User: What is the target, and where does the binder sit?

Target: MSAAWVVVADTSRARIFSAEKPASSLVEIQTLAHPEARLHEGDLVSDTAGRDRSSGMRAHNVGHTNDAKQEEASRFASHVCETIECGRVNRHFKKLYVIAAPSFLGMLRKQQTSSVQRVIAGEVSKNLSSHNLNDIRKSLPEYL

Starting binder: GLEEARRRFREAFERFAEKVGFPPRGNLDWHVKRFVDAVRDGDTNLIFLNNIYYYREEPSSPEELRLAEEFVEEARRILREAVRELRRQ

Predicted structure:
């Protein structure tokens, strides 16, 4: 059982790190990637097929495109939260830190079980998903 | 303002930590920084405050639980007031 897991996520991917002891450096143990939006394939095909109807289709597609992106992010947040809960149930970590920009952090909170929320020791409201391990470790407290 | 909220939160946390010996590992500055980020983001659901006394390795005594509840209630009050002030601007 590691002292902590650290999840660094945005809408496209989540990087999961472990720290064996409270002062340990991080080891990246897993990466979750959200596939590109399959819902947008319909919009691309519709754009080609609907060139004669594009005015009406554009108005509908703009609304659906934004909803589709939100739905994709919500589904990915659910997948990230399922992975975290699995790790918690299997006793892989004592404490959890979550690093995500404010909007995606909010999506993760909505999908987290109460059991996961009880082990969250801290959150960092920044998108560090493309940052190196050293930058990520510096964003966290000295003792995890 | 933001600086006043930061000072009030830090003072409340320091009083709590003095009484219960937490956080013993030098994490206070980090949590103060997270509180400031929450004010700037308008985040009144800083989830750490819900759980501060459950993350100790030892079971909390009834007195420690009472002190933690007092700190959490005061910290949330400070946070909500600061966020409300920022929204008015």
């Amino acid at each position: 059982m590691s002292a902590a897991w650290v999840v660094v996520a945005d809408t496209s991917r989540a990087r999961i790190f472990s720290a064996e002891k409270p002062a340990s450096s991080l080891v990246e143990i897993q990466t979750l990637a959200h596939p590109e939006a399959r819902l947008h394939e319909g919009d691309l095909v519709s754009d080609t097929a609907g060139r004669d109807r594009s005015s009406g289709m554009r108005a509908h597609n703009v609304g659906h495109t934004n909803d589709a992106k939100q739905e994709e992010a919500s589904r990915f947040a659910s997948h990230v939260c399922e992975t975290i809960e699995c790790g918690r149930v299997n006793r892989h970590f004592k404490k959890l830190y979550v690093i995500a920009a404010p909007s995606f952090l909010g999506m993760l909170r909505k999908q987290q079980t109460s059991s996961v929320q009880r082990v969250i020791a801290g959150e960092v409201s920044k998108n560090l998903s493309s940052h190196n391990l050293n930058d990520i470790r510096k964003s966290l407290p000295e003792y995890l | 303002g933001l600086e006043e909220a930061r000072r009030r939160f830090r003072e409340a946390f320091e009083r709590f930590a003095e009484k219960v010996g937490f956080p013993p590992r030098g994490n206070l500055d980090w949590h103060v920084k997270r509180f400031v980020d929450a004010v700037r983001d308008g985040d009144t659901n800083l989830i750490f405050l819900n759980n501060i006394y459950y993350y100790r390795e030892e079971p909390s005594s009834p007195e420690e639980l009472r002190l933690a509840e007092e700190f959490v209630e005061e910290a949330r009050r400070i946070l909500r007031e600061a966020v409300r002030e920022l929204r008015r601007q």

Reply: The target is a host attachment protein from Gammaproteobacteria, possibly just one domain of it. The 89-residue minibinder lies across the target's stretch from Gln117 to Lys126 and its tail from Ser139 to Tyr143, also reaching Tyr97 and Arg109. Every structure and outcome here is computed, with no binding measurements behind it. Each round changes the incumbent, the best binder so far.

User: The first round is I47V/F48M. In the binder's third helix, Ile47 rests against target Gln117, Ile120 and Glu123, and Phe48 grazes target Ala121. Is it correct that this outperforms the incumbent?

Reply: Incorrect; it is predicted to underperform badly, with no reliable pose. Valine may leave a gap by being one carbon shorter, but the two changes can't be separated.

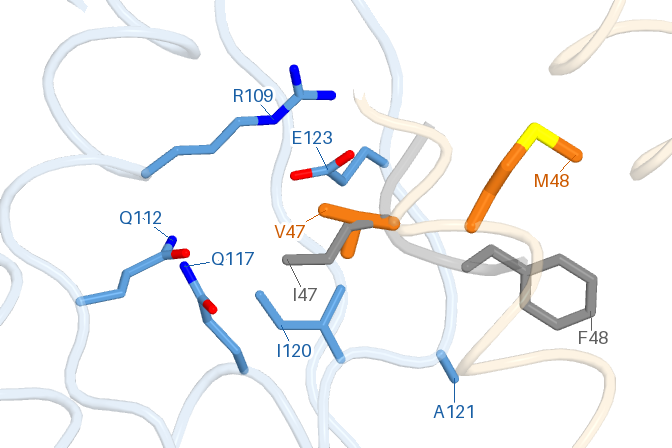
I47V/F48M on the earlier pose near target Gln117, Ile120 and Glu123, with old side chains gray, new ones orange and target residues blue. The close-ups each come from a single predicted structure, whose polar contacts are dashed; the discussion ignores those that don't recur across predictions.

User: The binder's Arg25 leans on target Tyr143, and its Asn45 brushes target Arg109. Does R25E/N45S reduce affinity?

Reply: No, predicted affinity stays about level, so the incumbent stands. Glu25 loses the contact, while Ser45 still brushes Arg109. The binder shifts, losing some contacts and gaining others at target Ile120, Ala121 and Gly122, which may compensate.

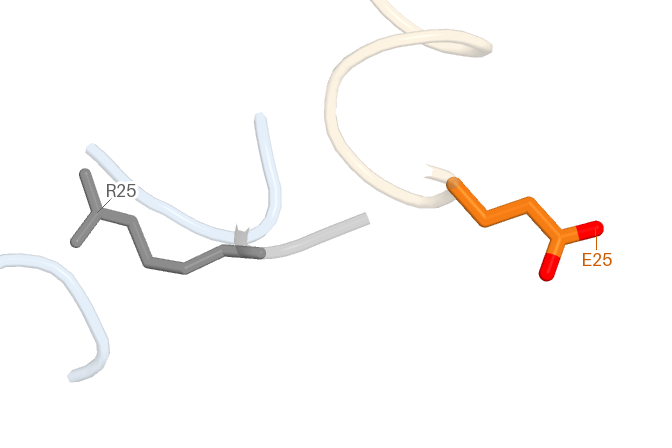
R25E, with no target residue close enough to draw.

User: Trp30, in the second helix, lies against target Tyr97, Gly122, Val124, Leu140 and Pro141 and hydrogen-bonds to the Ser139 backbone. Is the binder improved by W30L/I47Y, which also replaces Ile47?

Reply: It appears not; predicted binding worsens sharply and no pose is dependable. Leucine lacks tryptophan's broad ring and hydrogen-bond donor, and tyrosine may crowd position 47. Either could be responsible.

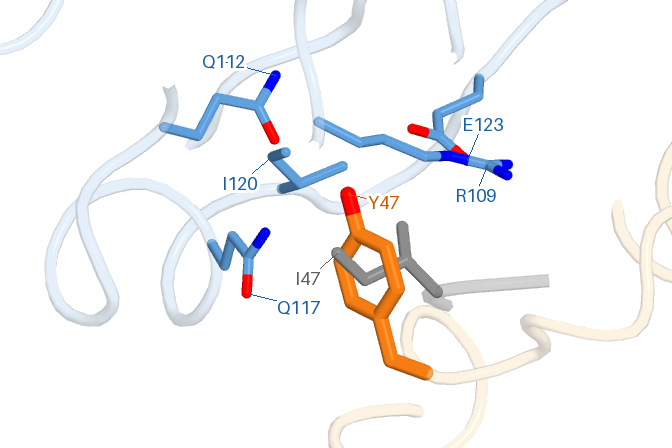
I47Y on the earlier pose, near target Gln117, Ile120 and Glu123.

User: The binder's Asn27 touches target Pro141 and hydrogen-bonds to the Tyr143 backbone. What happens if we go with N27L?

Reply: Predicted binding gets much weaker, without a convincing pose. Leucine is similar in size but cannot hydrogen-bond through its side chain, so the polar amide probably matters.

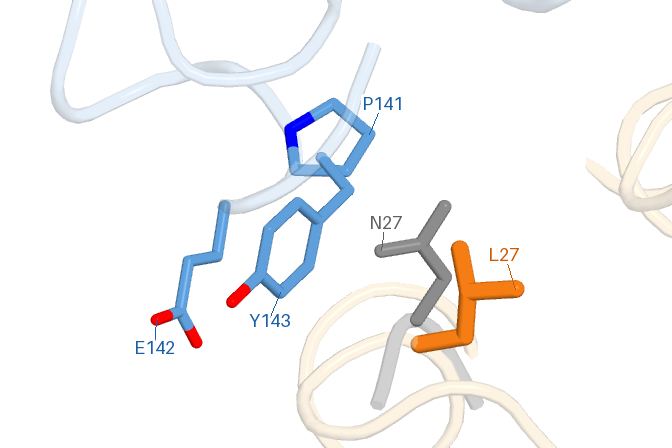
N27L beside target Pro141, Glu142 and Tyr143.

User: W30D/L46M replaces the binder's Trp30 on the target's tail and its loop residue Leu46, which skims target Arg109. Keep it or drop it?

Reply: Drop it; modelled binding suffers greatly and the pose is uncertain. The likelier cause is aspartate, which puts a small charged group on a largely nonpolar patch, though it isn't tested alone.

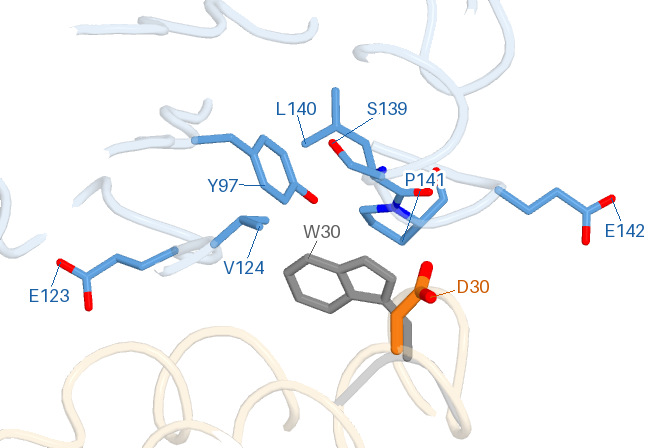
W30D on the earlier pose, near target Tyr97, Val124 and Pro141.

User: Is N27S, again replacing the amide that bonds to target Tyr143, an improvement over the incumbent?

Reply: No, it's a large predicted step backward, with no trustworthy pose. Serine is polar but may be too short to reach. With the leucine result, this suggests the position needs both reach and hydrogen bonding.

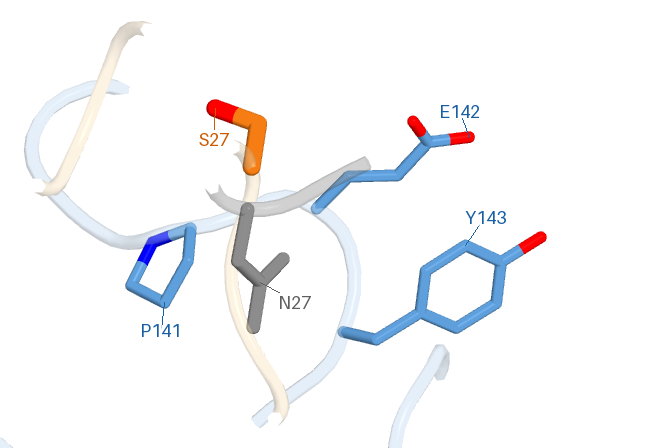
N27S on the earlier pose, beside target Pro141, Glu142 and Tyr143.

User: The binder's Leu46 skims target Arg109, and its loop residue Glu57 has no stable contact. Is it correct that L46M/E57D outperforms the incumbent?

Reply: Correct; it is predicted to do better and becomes the incumbent. Neither new residue touches the target consistently, so contacts don't explain the gain. Met46 is evidently tolerated, which points further to Asp30 in the earlier loss.

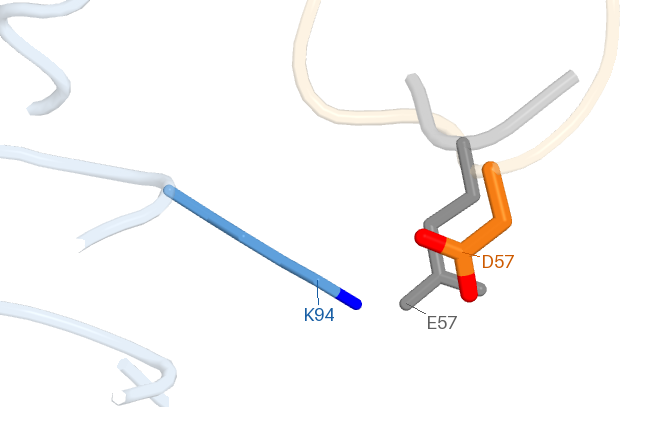
E57D near target Lys94.

User: The binder's Arg34, in the second helix, rests on target Val124, near the like-charged target Lys126. Its Tyr54 and Leu65 make no lasting contact. Does R34Q/Y54W/L65E reduce affinity?

Reply: Yes, predicted affinity falls, so it is set aside. Gln34 only grazes target Glu123 and Val124, and binder Lys33 now sits near Lys126. Trp54 meets target Ala121 and makes a backbone hydrogen bond to target Lys95, while Glu65 stays clear. Lost packing at 34 may outweigh the new contacts, but no change is isolated.

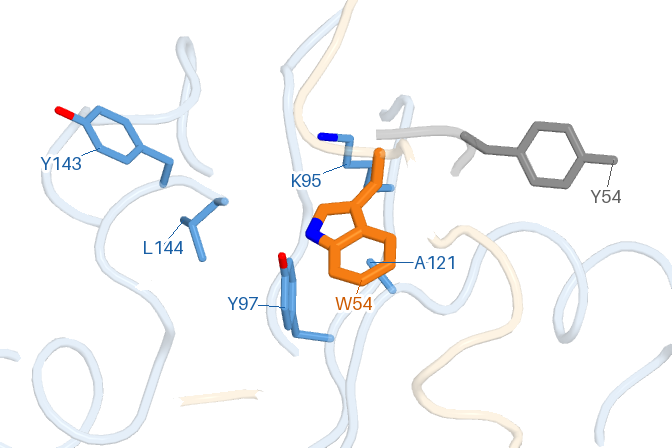
Y54W near target Lys95, Tyr97 and Ala121.

User: Phe48 makes only glancing contact with target Ala121 and Gly122. Is the binder improved by F48T?

Reply: It appears not; the prediction hardly moves, and Phe48 stays. Thr48 settles against target Ala121, Gly122 and Glu123. Closer contact brings no gain, but the aromatic ring seems dispensable.

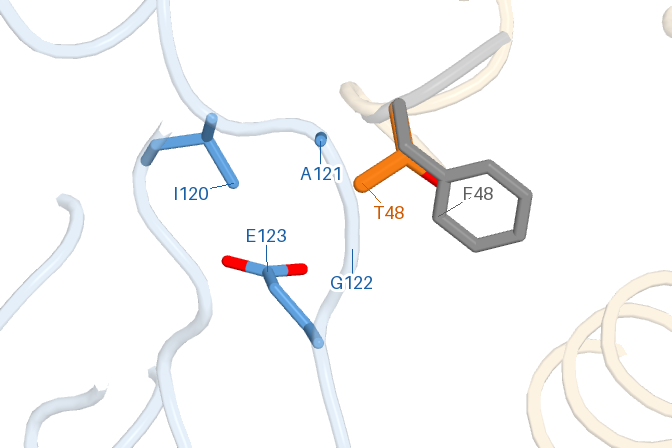
F48T beside target Ala121, Gly122 and Glu123.

User: The binder's Ile47 now contacts target Gln117 and Glu123. Its Asn51 touches target Arg118 and hydrogen-bonds to the Gln117 and Ile120 backbones. What happens with I47T/N51L?

Reply: Nothing really; predicted binding is roughly unchanged, and the incumbent stays. Thr47 keeps the Glu123 contact. Leu51 lies against target Ala121 and Pro141, with a backbone-to-backbone hydrogen bond to Ala121, and binder Asn45 meets target Arg109. These gains may offset the lost contacts.

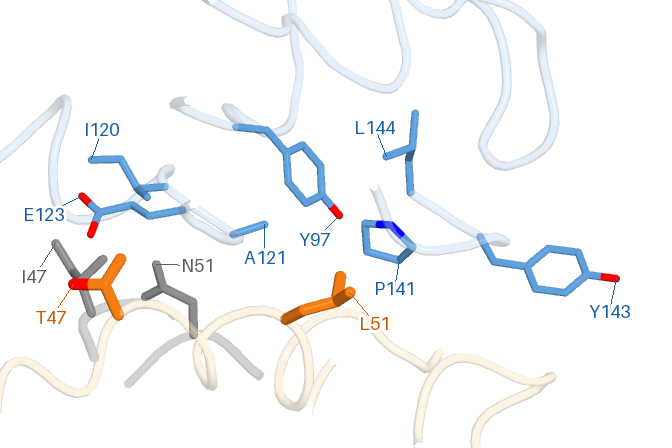
I47T/N51L near target Ala121, Glu123 and Pro141.

User: R34Y/I47N/F48Y replaces binder residues that touch target Val124, Glu123 and, lightly, Ala121. Keep or drop?

Reply: Drop it; predicted binding suffers severely, and no credible pose emerges. Asn47 gives up nonpolar surface and the tyrosines may fit poorly, but the blame can't be assigned.

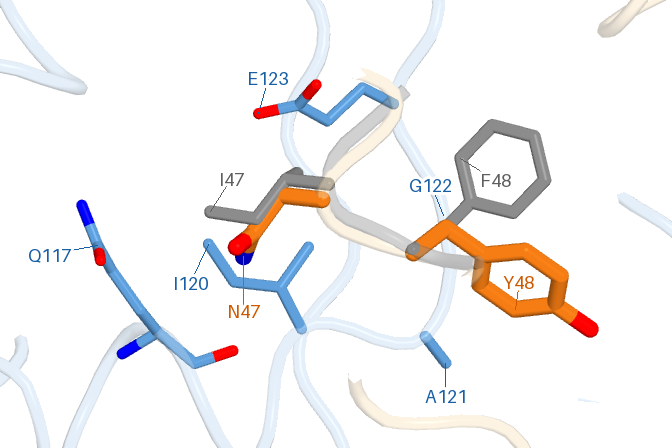
I47N/F48Y on the earlier pose, near target Gln117, Ala121 and Glu123.

User: The binder's His31 just reaches target Ala121, and its Ile47 sits on target Gln117 and Glu123. Is H31Y/I47H an improvement?

Reply: No, it's a long step backward in the predictions. Tyr31 makes no lasting contact, while His47 touches target Arg109 and Glu123. A flat polar ring may fit worse than isoleucine, though Tyr31 could also contribute.

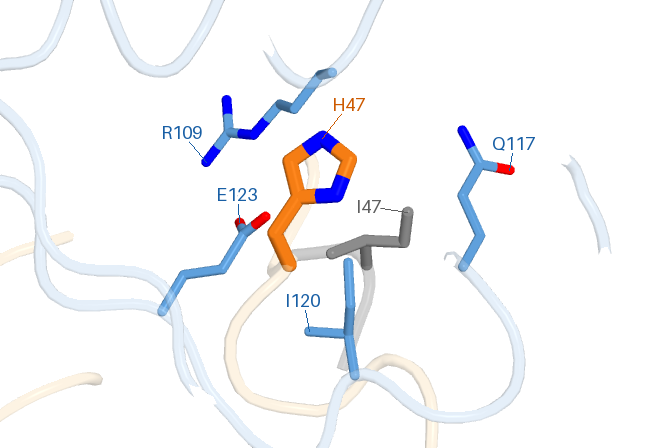
I47H near target Arg109, Gln117 and Glu123.

User: Is it correct that I47K alone, at that same spot on target Gln117 and Glu123, outperforms the incumbent?

Reply: Incorrect; it is expected to underperform heavily, with no settled pose. Although Glu123 offers an opposite charge, a long flexible cation probably suits this spot less than a compact branched side chain, and target Arg109 may repel it.

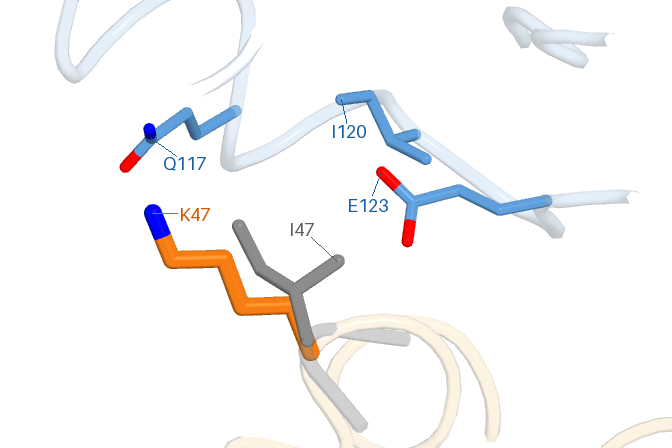
I47K on the earlier pose, near target Gln117, Ile120 and Glu123.

User: The binder's Arg34 lies on target Val124, close to positive Lys126. Does R34L reduce affinity?

Reply: Yes, predicted affinity drops steeply. Leu34 misses Val124 and only brushes target Glu123. Binder Lys33 comes near Lys126, and binder Tyr54 picks up target Lys95 and Arg118. Arginine's reach seems worth more than removing its charge, consistent with the glutamine variant.

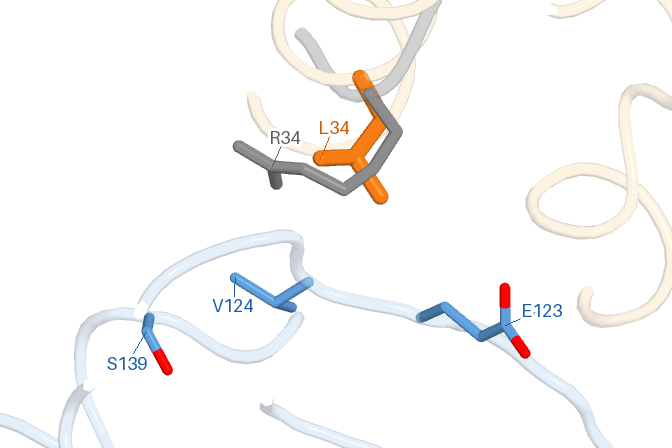
R34L near target Glu123, Val124 and Ser139.

User: Asn45 brushes target Arg109, while Tyr54, in a loop, and Arg84, in the fourth helix, have no regular contact. Is the binder improved by N45S/Y54W/R84E?

Reply: It appears so; predicted binding improves, making this the incumbent. Trp54 spreads over target Lys95, Val119 and Ala121, with a backbone hydrogen bond to Lys95. Ser45 still brushes Arg109, and Glu84 stays clear. The larger ring is a plausible cause, but it isn't isolated, and it also appears in the weaker R34Q/Y54W/L65E.

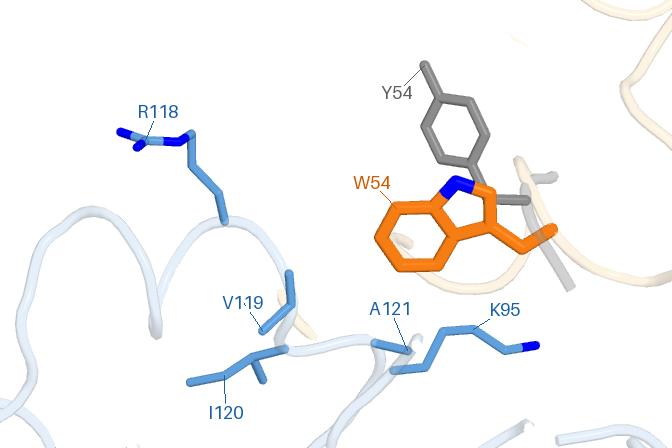
Y54W beside target Lys95, Val119 and Ala121.

User: The binder's Asn50 hydrogen-bonds to the target's Ile120 backbone and touches Ala121. Its Phe48 grazes Ala121, and its Phe22 has no stable contact. What happens with F22L/F48V/N50P?

Reply: Modelled binding gets far weaker. None of the new residues holds a contact, and the pose shifts. Binder Ser45 gains a hydrogen bond to target Arg109, but binder Asn27 loses one to target Glu142. Proline is a likely suspect, since it removes the amide and can distort the third helix.

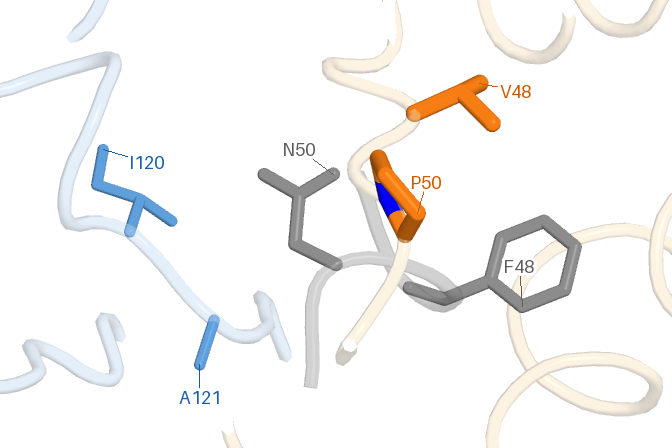
F48V/N50P beside target Ile120 and Ala121.

User: The binder's Asn27 bonds to the backbone of target Glu142 and Tyr143, its Arg34 is near target Lys126, and its Ile47 touches target Gly122 and Glu123. Keep or drop N27F/R34H/I47V?

Reply: Drop it; predicted binding suffers badly, leaving no dependable pose. Phenylalanine cannot make asparagine's hydrogen bonds, which might be enough, but the other changes may add to the loss.

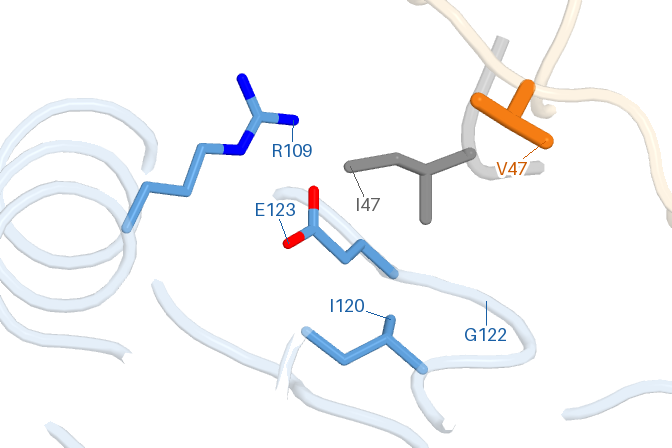
I47V on the earlier pose, near target Arg109, Gly122 and Glu123.

User: The binder's Ser45 skims target Arg109, and its Ile47 rests on target Gly122 and Glu123. Is S45N/I47A an improvement?

Reply: No, it's a major predicted step backward, with the pose in doubt. Earlier incumbents carry Asn45, so the likelier cause is alanine being too small to fill position 47.

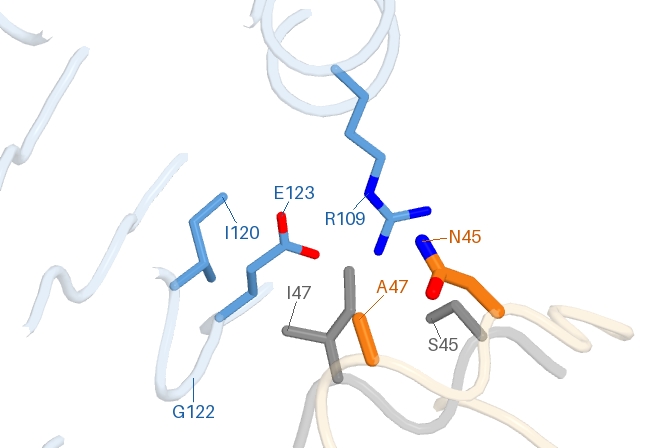
S45N/I47A on the earlier pose, near target Arg109, Gly122 and Glu123.

User: The binder's Glu73, in the fourth helix, has no consistent target contact. Is it correct that E73R outperforms the incumbent?

Reply: Correct; it is predicted to do better and takes over. Arg73 makes no steady contact either, and binder Trp54 loses its hydrogen bond to target Lys95. Contacts don't explain this gain; an indirect effect of the charge reversal is possible.

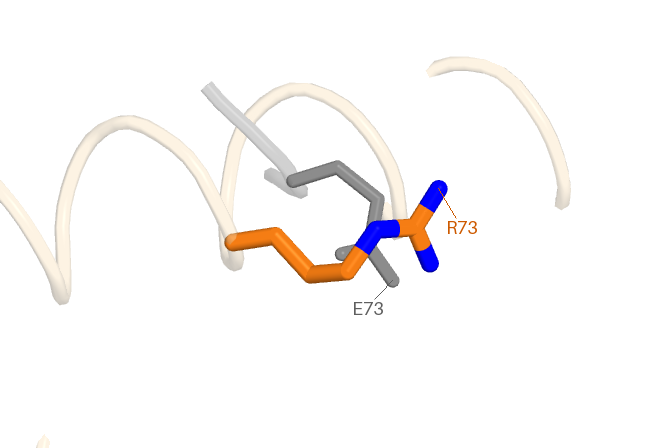
E73R, with no target residue close enough to draw.

User: Which design is best overall, and what does this target want?

Reply: The best carries N45S/L46M/Y54W/E57D/E73R/R84E. It is predicted to bind far better than the start, with a confidently modelled interface.

Final binder: GLEEARRRFREAFERFAEKVGFPPRGNLDWHVKRFVDAVRDGDTSMIFLNNIYWYRDEPSSPEELRLAEEFVREARRILREAVEELRRQ

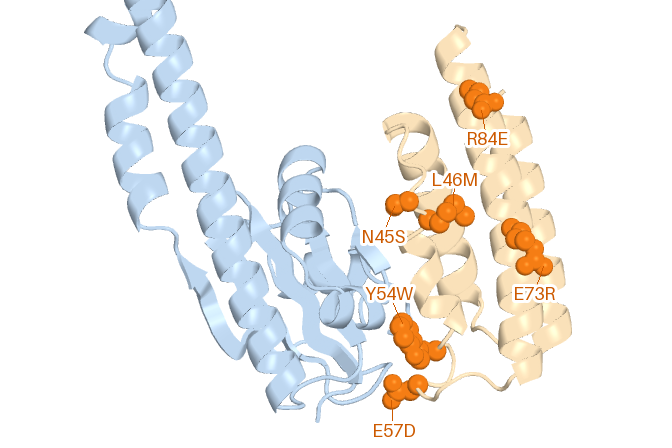
The final complex, with the target pale blue, the binder pale orange and side chains that differ from the start as orange spheres.

At the target's tail, the predictions favor binder Asn27, whose amide bonds to the Glu142 and Tyr143 backbone, and Trp30, which covers Val124, Leu140 and Pro141 and bonds to Ser139. Tryptophan's case rests on its contacts and on paired changes. Binder Phe22 and Pro24 also lie against target Tyr143.

In the middle, they favor long Arg34 on target Val124 and a compact branched residue at 47 against target Gly122 and Glu123. Isoleucine is best supported: threonine is tolerated alongside Leu51, while both multi-change variants with valine fare poorly. Binder Asn50 bonds to target Ile120, and Asn51 to target Tyr97 and Ala121. Positions 25, 45, 48 and 51 allow some variation.

Around the edge, binder Trp54 covers target Lys95, Val119 and Ala121, and Asp41 hydrogen-bonds to target Ser125. Binder Asp43 and Asp57 form salt bridges with target Arg109 and Lys94, respectively.

The predictions argue against losing the amide at 27, shortening 34 or putting lysine at 47. Less directly, they disfavor a smaller residue at 30, alanine or rings at 47, and proline at 50.